The starting design is a nanobody, modelled against a Mur ligase N-terminal catalytic domain-containing protein from Pseudomonadota, where it lays CDR2, CDR3 and part of its framework across a largely helical surface.

Target sequence: MSKKRVHILGICGTFMGGLALLGKEKGMDISGCDNNVYPPMSDHLNDMGIEIIESYDPSHLPKAEEYVIGNSIMRGNPALEHLLSSKANIISGPEWLYSNILKNRKVIAVSGTHGKNYYHGNDCLDIPRPGY

Starting nanobody: QVQLQESGGGLVQAGGSLRLSCAASGRLPSDAVMGWFRQAPGTEREFVAAIFRASLVTYYADSVKGRFTISIDKAKNTVYLQMNSLKPEDTAVYYCAALYVNYLTALYGYWGQGTQVTVSS

Here is the predicted structure of the unmutated complex.
Amino acid sequence: MSKKRVHILGICGTFMGGLALLGKEKGMDISGCDNNVYPPMSDHLNDMGIEIIESYDPSHLPKAEEYVIGNSIMRGNPALEHLLSSKANIISGPEWLYSNILKNRKVIAVSGTHGKNYYHGNDCLDIPRPGY
Amino acid sequence: QVQLQESGGGLVQAGGSLRLSCAASGRLPSDAVMGWFRQAPGTEREFVAAIFRASLVTYYADSVKGRFTISIDKAKNTVYLQMNSLKPEDTAVYYCAALYVNYLTALYGYWGQGTQVTVSS
Repeated sequence: MSKKRVHILGICGTFMGGLALLGKEKGMDISGCDNNVYPPMSDHLNDMGIEIIESYDPSHLPKAEEYVIGNSIMRGNPALEHLLSSKANIISGPEWLYSNILKNRKVIAVSGTHGKNYYHGNDCLDIPRPGY
Repeated sequence: QVQLQESGGGLVQAGGSLRLSCAASGRLPSDAVMGWFRQAPGTEREFVAAIFRASLVTYYADSVKGRFTISIDKAKNTVYLQMNSLKPEDTAVYYCAALYVNYLTALYGYWGQGTQVTVSS
């Protein structure tokens, strides 16, 4: 079975990078683009096997089933304008998080009023224990 | 580092209303997602509602849409859940959550201790 292809504009943002990792963990084929590609974010994404395209040039956009638009991406962005004109499947980061993570999940929490413990329903997101 | 304190639970007759509050102590990132989950005995914890702190966009589980309203007071770091037209099926412990999405851990968050809501027929 082919993996769902998702391309993220502004992938190196803290929130958008988090969505990329969540998508990868759910078995999606994640790639993204950004003008601001810096360590440590870029290194972390690369270690997960996530391709990062360092431009918003529309000619570099891969085919994807869904394009997630980062919060900083505004009208006038060349990649966004191309996606709008081609009627691509565009979704915001918050909507993507709701639809793919929150909506149908029965979240199993490891209780901790002072800790960082969290699981997603049947697909438990393992919070790093050693060395957090 | 972040503590969540729920309040406003209790016993109410079917058709009635309750307002839950969740006060967060400590600093929340501007992009935090605040939410409510609930758990009835013998079931898994399930999503109820969320609000994205930066954009104020809200999302609801289908079972509560139109009856429940989530809101936030950023100045007080407090999230509210207004629950109207309550049904016996809404009986559960309601948990407040502060959820963080970032490139290091993907998703993590803090949970409150929960507040009991009981809806009698």

Numbering runs sequentially along each chain, not by an antibody scheme. In CDR2, F52 rests on target F15, P94 and L97, and Y59 on target P94, E95 and Y98. Framework F47 covers target Y98 and L102. CDR3 stretches over the target's T14 to L22 segment, with its Y103 reaching target P40, M41 and H44. Every structure and outcome here is computed, and none comes from an assay.

We begin with N102D, L104E and T105R together in CDR3. Binder N102 grazes target T14 and G18, L104 grazes target H44, and T105 has no regular partner. The computed result is much weaker binding, and the complex cannot be placed reliably. Three new charges may be too much for this loop, though their effects cannot be separated.

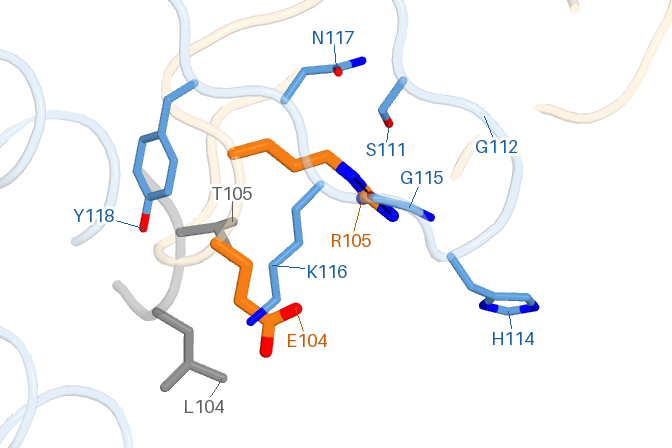
T105R and L104E near target S111, G112 and H114 to Y118, with old side chains gray, new ones orange and target residues blue. Here and below, any dashes link polar atoms that lie close in one sampled model; the description keeps to bonds found in a majority of the models.

Next is Y103A. The tyrosine lies against target T14, G17, P40, M41 and H44, and its backbone hydrogen-bonds to H44 and to the T14 backbone. Modified this way, the binder loses predicted affinity. No dependable pose emerges. Alanine can make the same backbone bonds, so the missing ring is the likely cause.

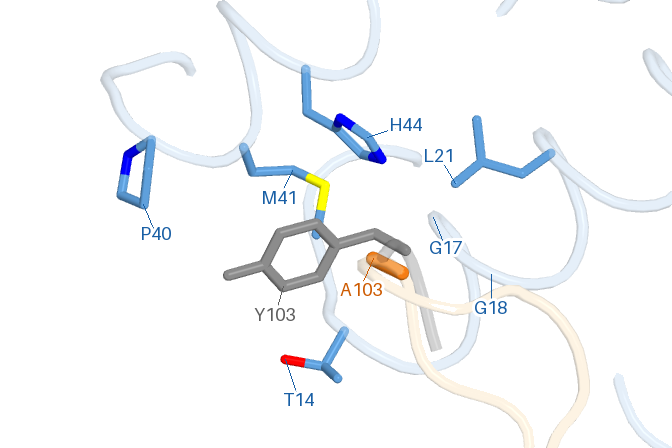
Y103A with target T14, G17, P40, M41 and H44.

L99T, Y108V and G109K come as a set. Binder L99 leans on target Y118, Y108 on target I127, and G109 brushes target G115. Swapped into the running best, they are predicted to impair binding severely. The docking becomes uncertain, and while trimming two hydrophobic side chains could be responsible, no single substitution can be blamed.

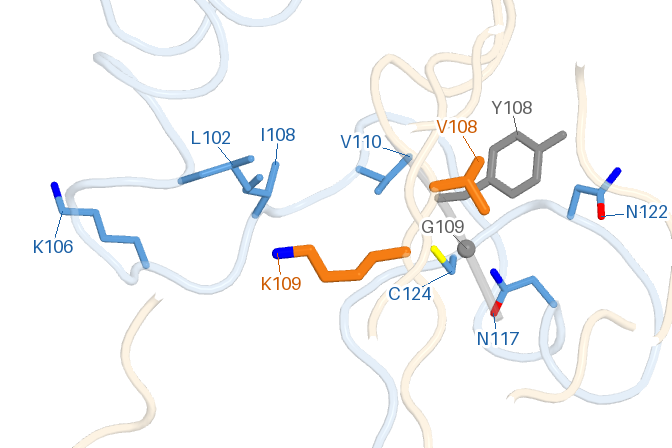
Y108V and G109K with target K106, I108, V110, N117 and C124.

N102L replaces the asparagine that skims target T14 and G18. With leucine introduced, predicted affinity falls. There is no trustworthy pose to tell us why.

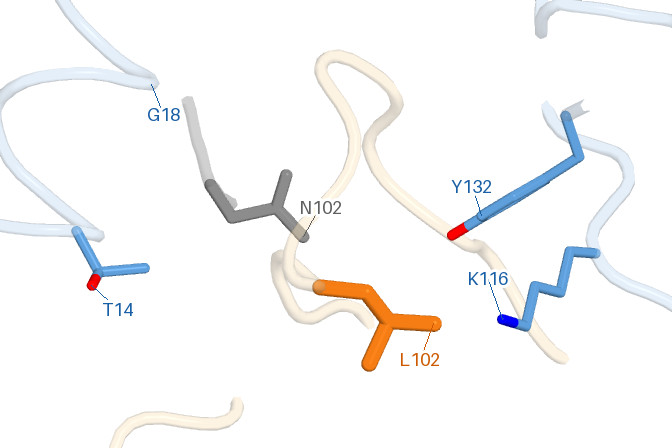
N102L laid onto the earlier design's pose, with target T14, G18, K116 and Y132.

A106Y changes a CDR3 alanine that sits against target L21 and L22. The calculation gives much weaker binding, without a well-defined complex. I suspect a tyrosine ring cannot fit where the loop runs so close to the helix.

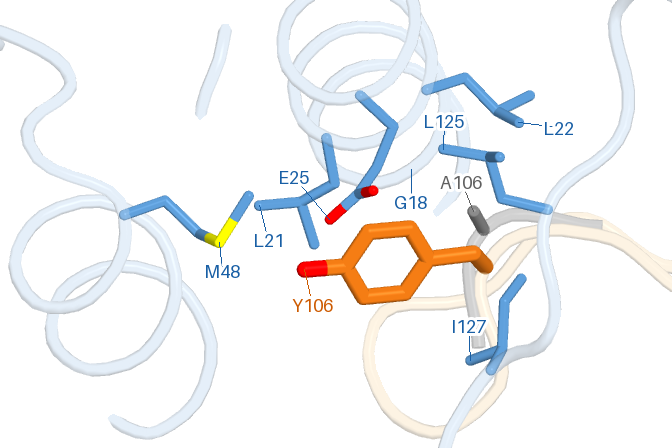
A106Y with target G18, L21, L22 and E25.

Y103M returns to the tyrosine lying between target T14 and G17 on one side and P40, M41 and H44 on the other. This substitution lowers predicted affinity sharply and leaves the pose unresolved. A flexible hydrophobic chain apparently cannot stand in for the ring, though why it fares worse than alanine is unclear.

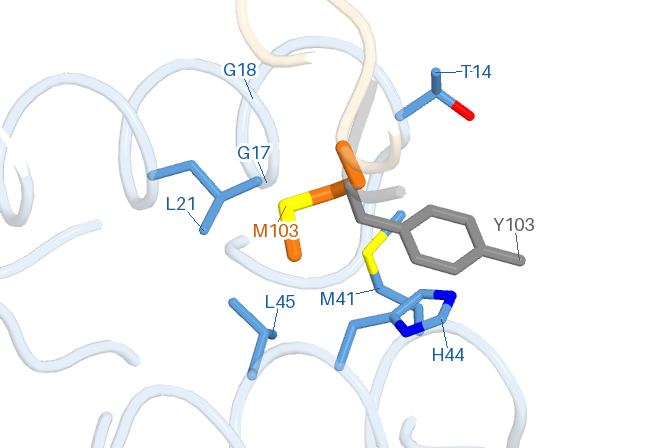
Y103M with target T14, G17, M41 and H44.

The next step combines N102D, Y103W and Y108S. Beforehand, binder N102 skims target T14 and G18, Y103 fills its site between target T14 and H44, and Y108 rests on target I127. Put into the running best, still the starting design, the trio improves predicted binding and is carried forward. The pose shifts, with W103 keeping the tyrosine's packing partners and backbone hydrogen bonds. D102 lightly touches target T14, G18 and L21, while S108 has no stable contact. A broader ring may fill the site better, but this step cannot apportion the credit.

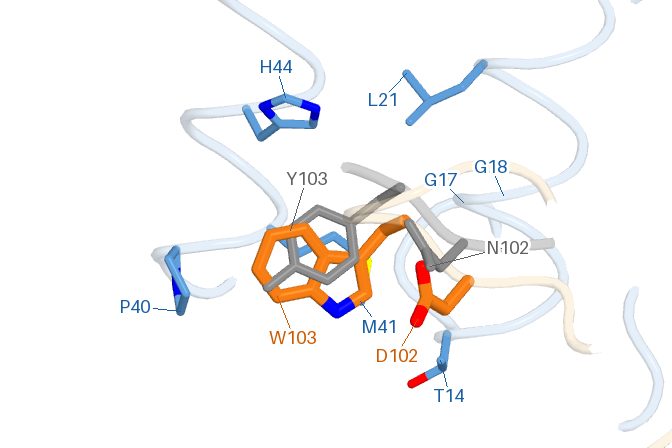
Y103W and N102D with target T14, G17, G18, L21, P40, M41 and H44.

In CDR2, F52L replaces the ring seated on target F15, P94 and L97. With leucine there, modelled affinity drops steeply, and no reliable pose remains. This hydrophobic patch probably needs the reach and flat face of phenylalanine.

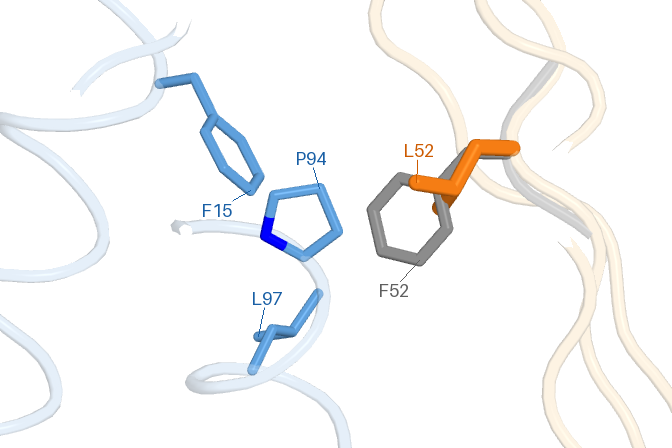
F52L laid onto the earlier design's pose, with target F15, P94 and L97.

G109A adds a methyl group to a CDR3 glycine that now has no consistent target contact. The computed outcome is tighter binding, and the alanine is kept. The pose moves, and A109 just brushes target G115, K116 and N117. Such light contact explains little; alanine may instead help by restricting the loop's backbone.

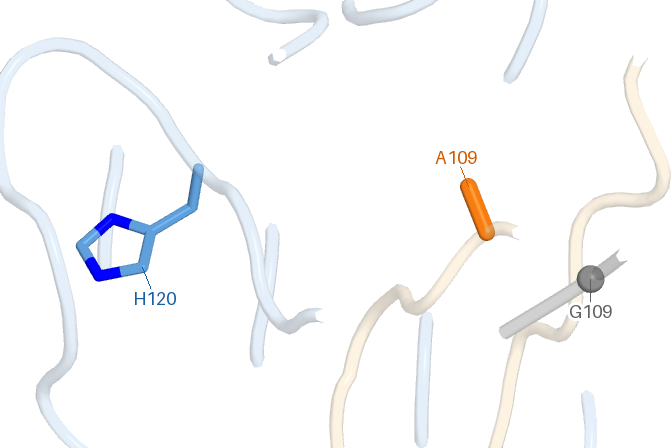
G109A with target H120.

S108Y puts the original tyrosine back where serine now grazes target K116 and N117. So altered, the binder has lower predicted affinity. It adopts a different pose, with Y108 against target Y119 and C124. The ring may draw it into a poorer arrangement, which suggests that Y108S contributed to the earlier gain.

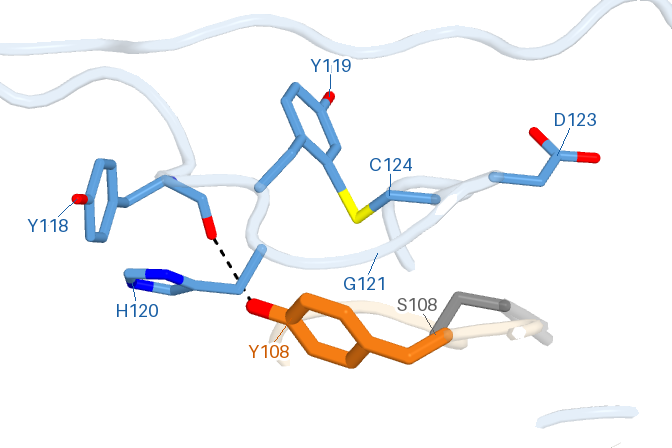
S108Y, with the old binder laid onto the new pose, near target Y118, Y119, H120 and C124.

Y59V alters the CDR2 tyrosine that lies on target P94, E95 and Y98 and hydrogen-bonds to both the side chain and backbone of E95. In the running best, it is predicted to damage binding badly. Valine still meets target P94 and Y98 but gives up E95. Binder F52 also loses target L97, and the Y60 backbone loses its hydrogen bond to target Y98. In exchange, binder V57 reaches target P94, and D62 gains a backbone hydrogen bond to target Y98 and a salt bridge to target K103. These apparently cannot replace a residue that supplies both a ring and a hydroxyl.

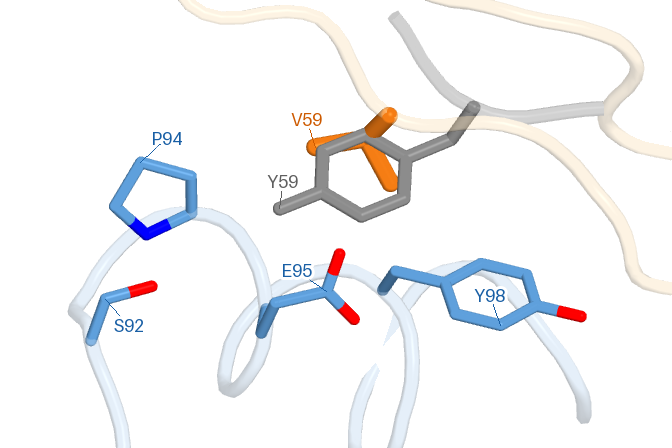
Y59V with target S92, P94, E95 and Y98.

V101M lengthens a CDR3 side chain nestled against target F15, G18 and L97. With methionine in place, expected affinity falls. M101 keeps those partners and adds target L19 and L22, but the pose shifts, and binder W103 loses its packing on target T14 and G17 and its backbone bond to T14. The longer chain seems to gain its contacts by levering the loop away.

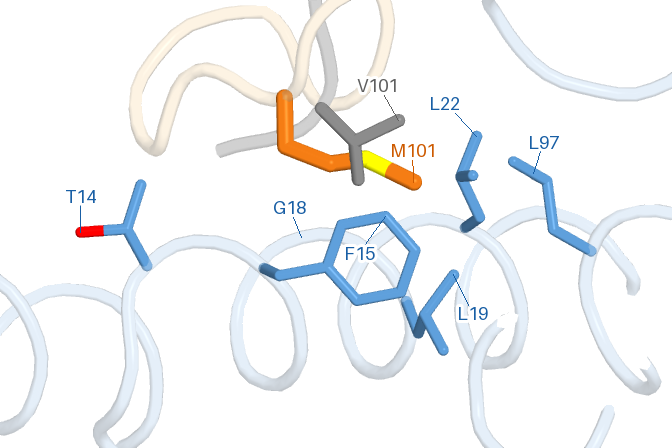
V101M with target T14, F15, G18, L19, L22 and L97.

D102Y replaces the aspartate in glancing contact with target T14, G18 and L21. Binding is computed to be far weaker. The tyrosine does pack against target T14, so the contacts do not explain the loss. Taken with N102L, it suggests that larger, more hydrophobic residues suit this position poorly.

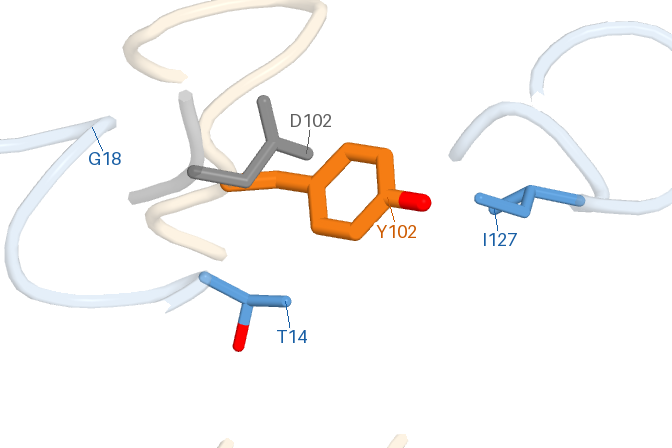
D102Y with target T14, G18 and I127.

W103N exchanges the indole spanning target T14, G17, P40, M41 and H44 for a small amide. The substitution cuts predicted affinity drastically. N103 holds no lasting contact, and the binder moves: V101 leaves target F15, G18 and L97 for T14, while binder V33 and L107 settle on target F15. The ring probably holds the whole loop in register.

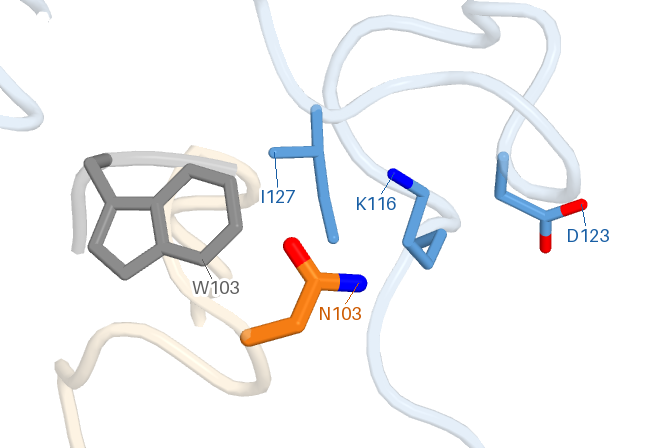
W103N, with the old binder laid onto the new pose, near target K116, D123 and I127.

W103I puts a branched aliphatic chain in place of the same tryptophan, between target T14 and H44. Swapped into the running best, it greatly weakens modelled binding. Isoleucine contacts target G17, M41, H44 and M48, but misses T14 and P40 and lacks the backbone hydrogen bonds. Binder L104 picks up target H44, while L107 loses target L22. As with methionine, hydrophobicity alone appears insufficient.

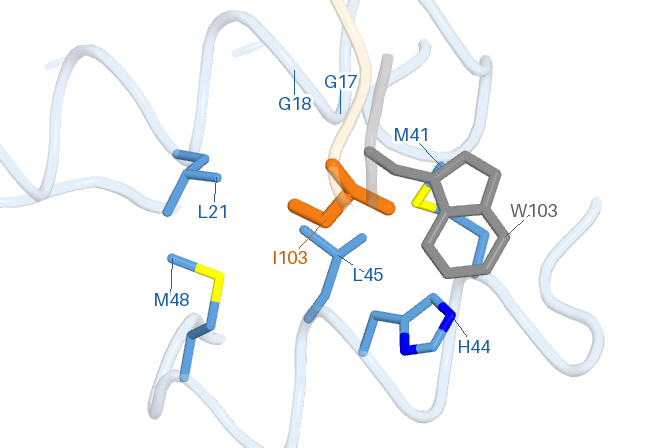
W103I with target G17, M41, H44 and M48.

In CDR1, P29F replaces a proline that makes no persistent contact with the target. With phenylalanine introduced, predicted affinity rises, and this becomes the running best. The pose shifts, yet F29 finds no steady partner either. The contacts leave the gain unexplained, although an indirect effect through CDR1 conformation is plausible.

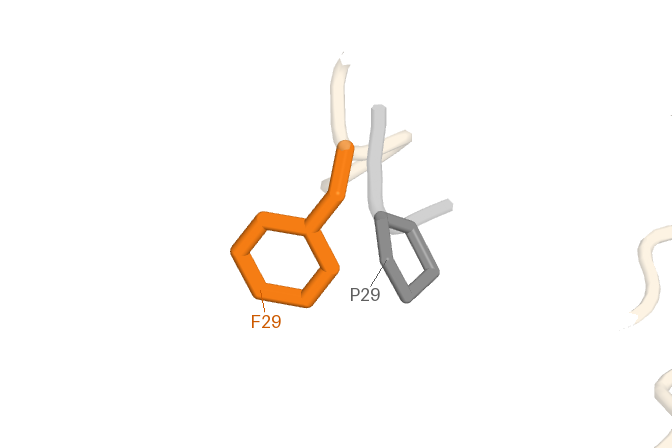
P29F, with no target residue close enough to be drawn.

S108W changes a serine that, in the current pose, has no regular target partner. The prediction is weaker binding. The tryptophan lies against target R129 and the pose shifts. As with tyrosine here, a large ring seems to find a new contact at the expense of the overall fit.

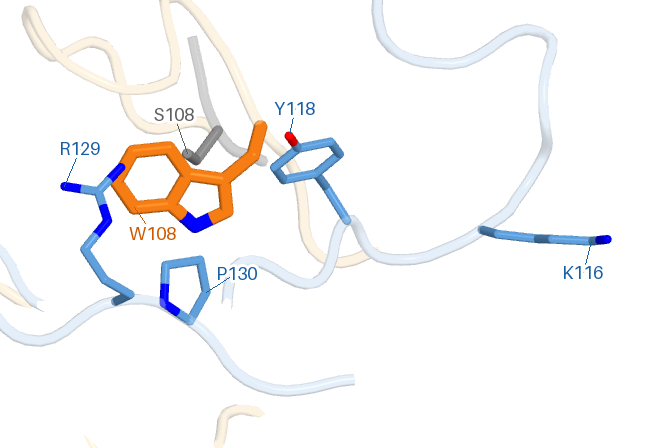
S108W with target K116, Y118, R129 and P130.

The best design overall therefore carries P29F, N102D, Y103W, Y108S and G109A. It is predicted to bind far better than the start, and its interface is modelled with confidence.

Final nanobody: QVQLQESGGGLVQAGGSLRLSCAASGRLFSDAVMGWFRQAPGTEREFVAAIFRASLVTYYADSVKGRFTISIDKAKNTVYLQMNSLKPEDTAVYYCAALYVDWLTALSAYWGQGTQVTVSS

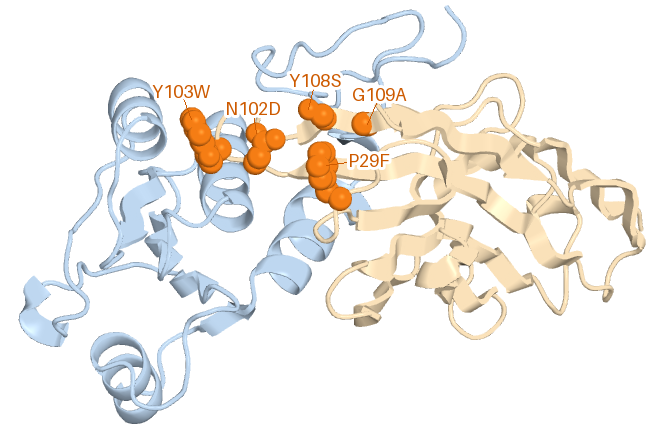
The whole final complex, with the target pale blue, the binder pale orange and the side chains that differ from the start as orange spheres.

Against this target, the predictions favor aromatic anchors on the helical surface. Binder position 103 wants a large ring, tryptophan in the best design, lying across target T14, G17, P40, M41 and H44 with its backbone hydrogen bonds intact. Position 52 favors phenylalanine on target F15, P94 and L97, and position 59 a tyrosine that can both pack and hydrogen-bond to target E95. Compact hydrophobic residues, valine at 101 and alanine at 106, suit the places where CDR3 hugs the target helix. Further support, not tested by substitution, comes from binder F37 on target I108, F47 on target Y98 and L102, the Y60 backbone on target Y98, and L107 on target L22 and L125.

Around that core, the predictions prefer small polar residues at binder positions 102 and 108, alanine at 109 and phenylalanine at 29, though none makes much direct contact. They argue against trading the anchoring rings for aliphatic or small side chains, and against adding bulk at 101, 102, 106 or 108, even when it brings new contacts.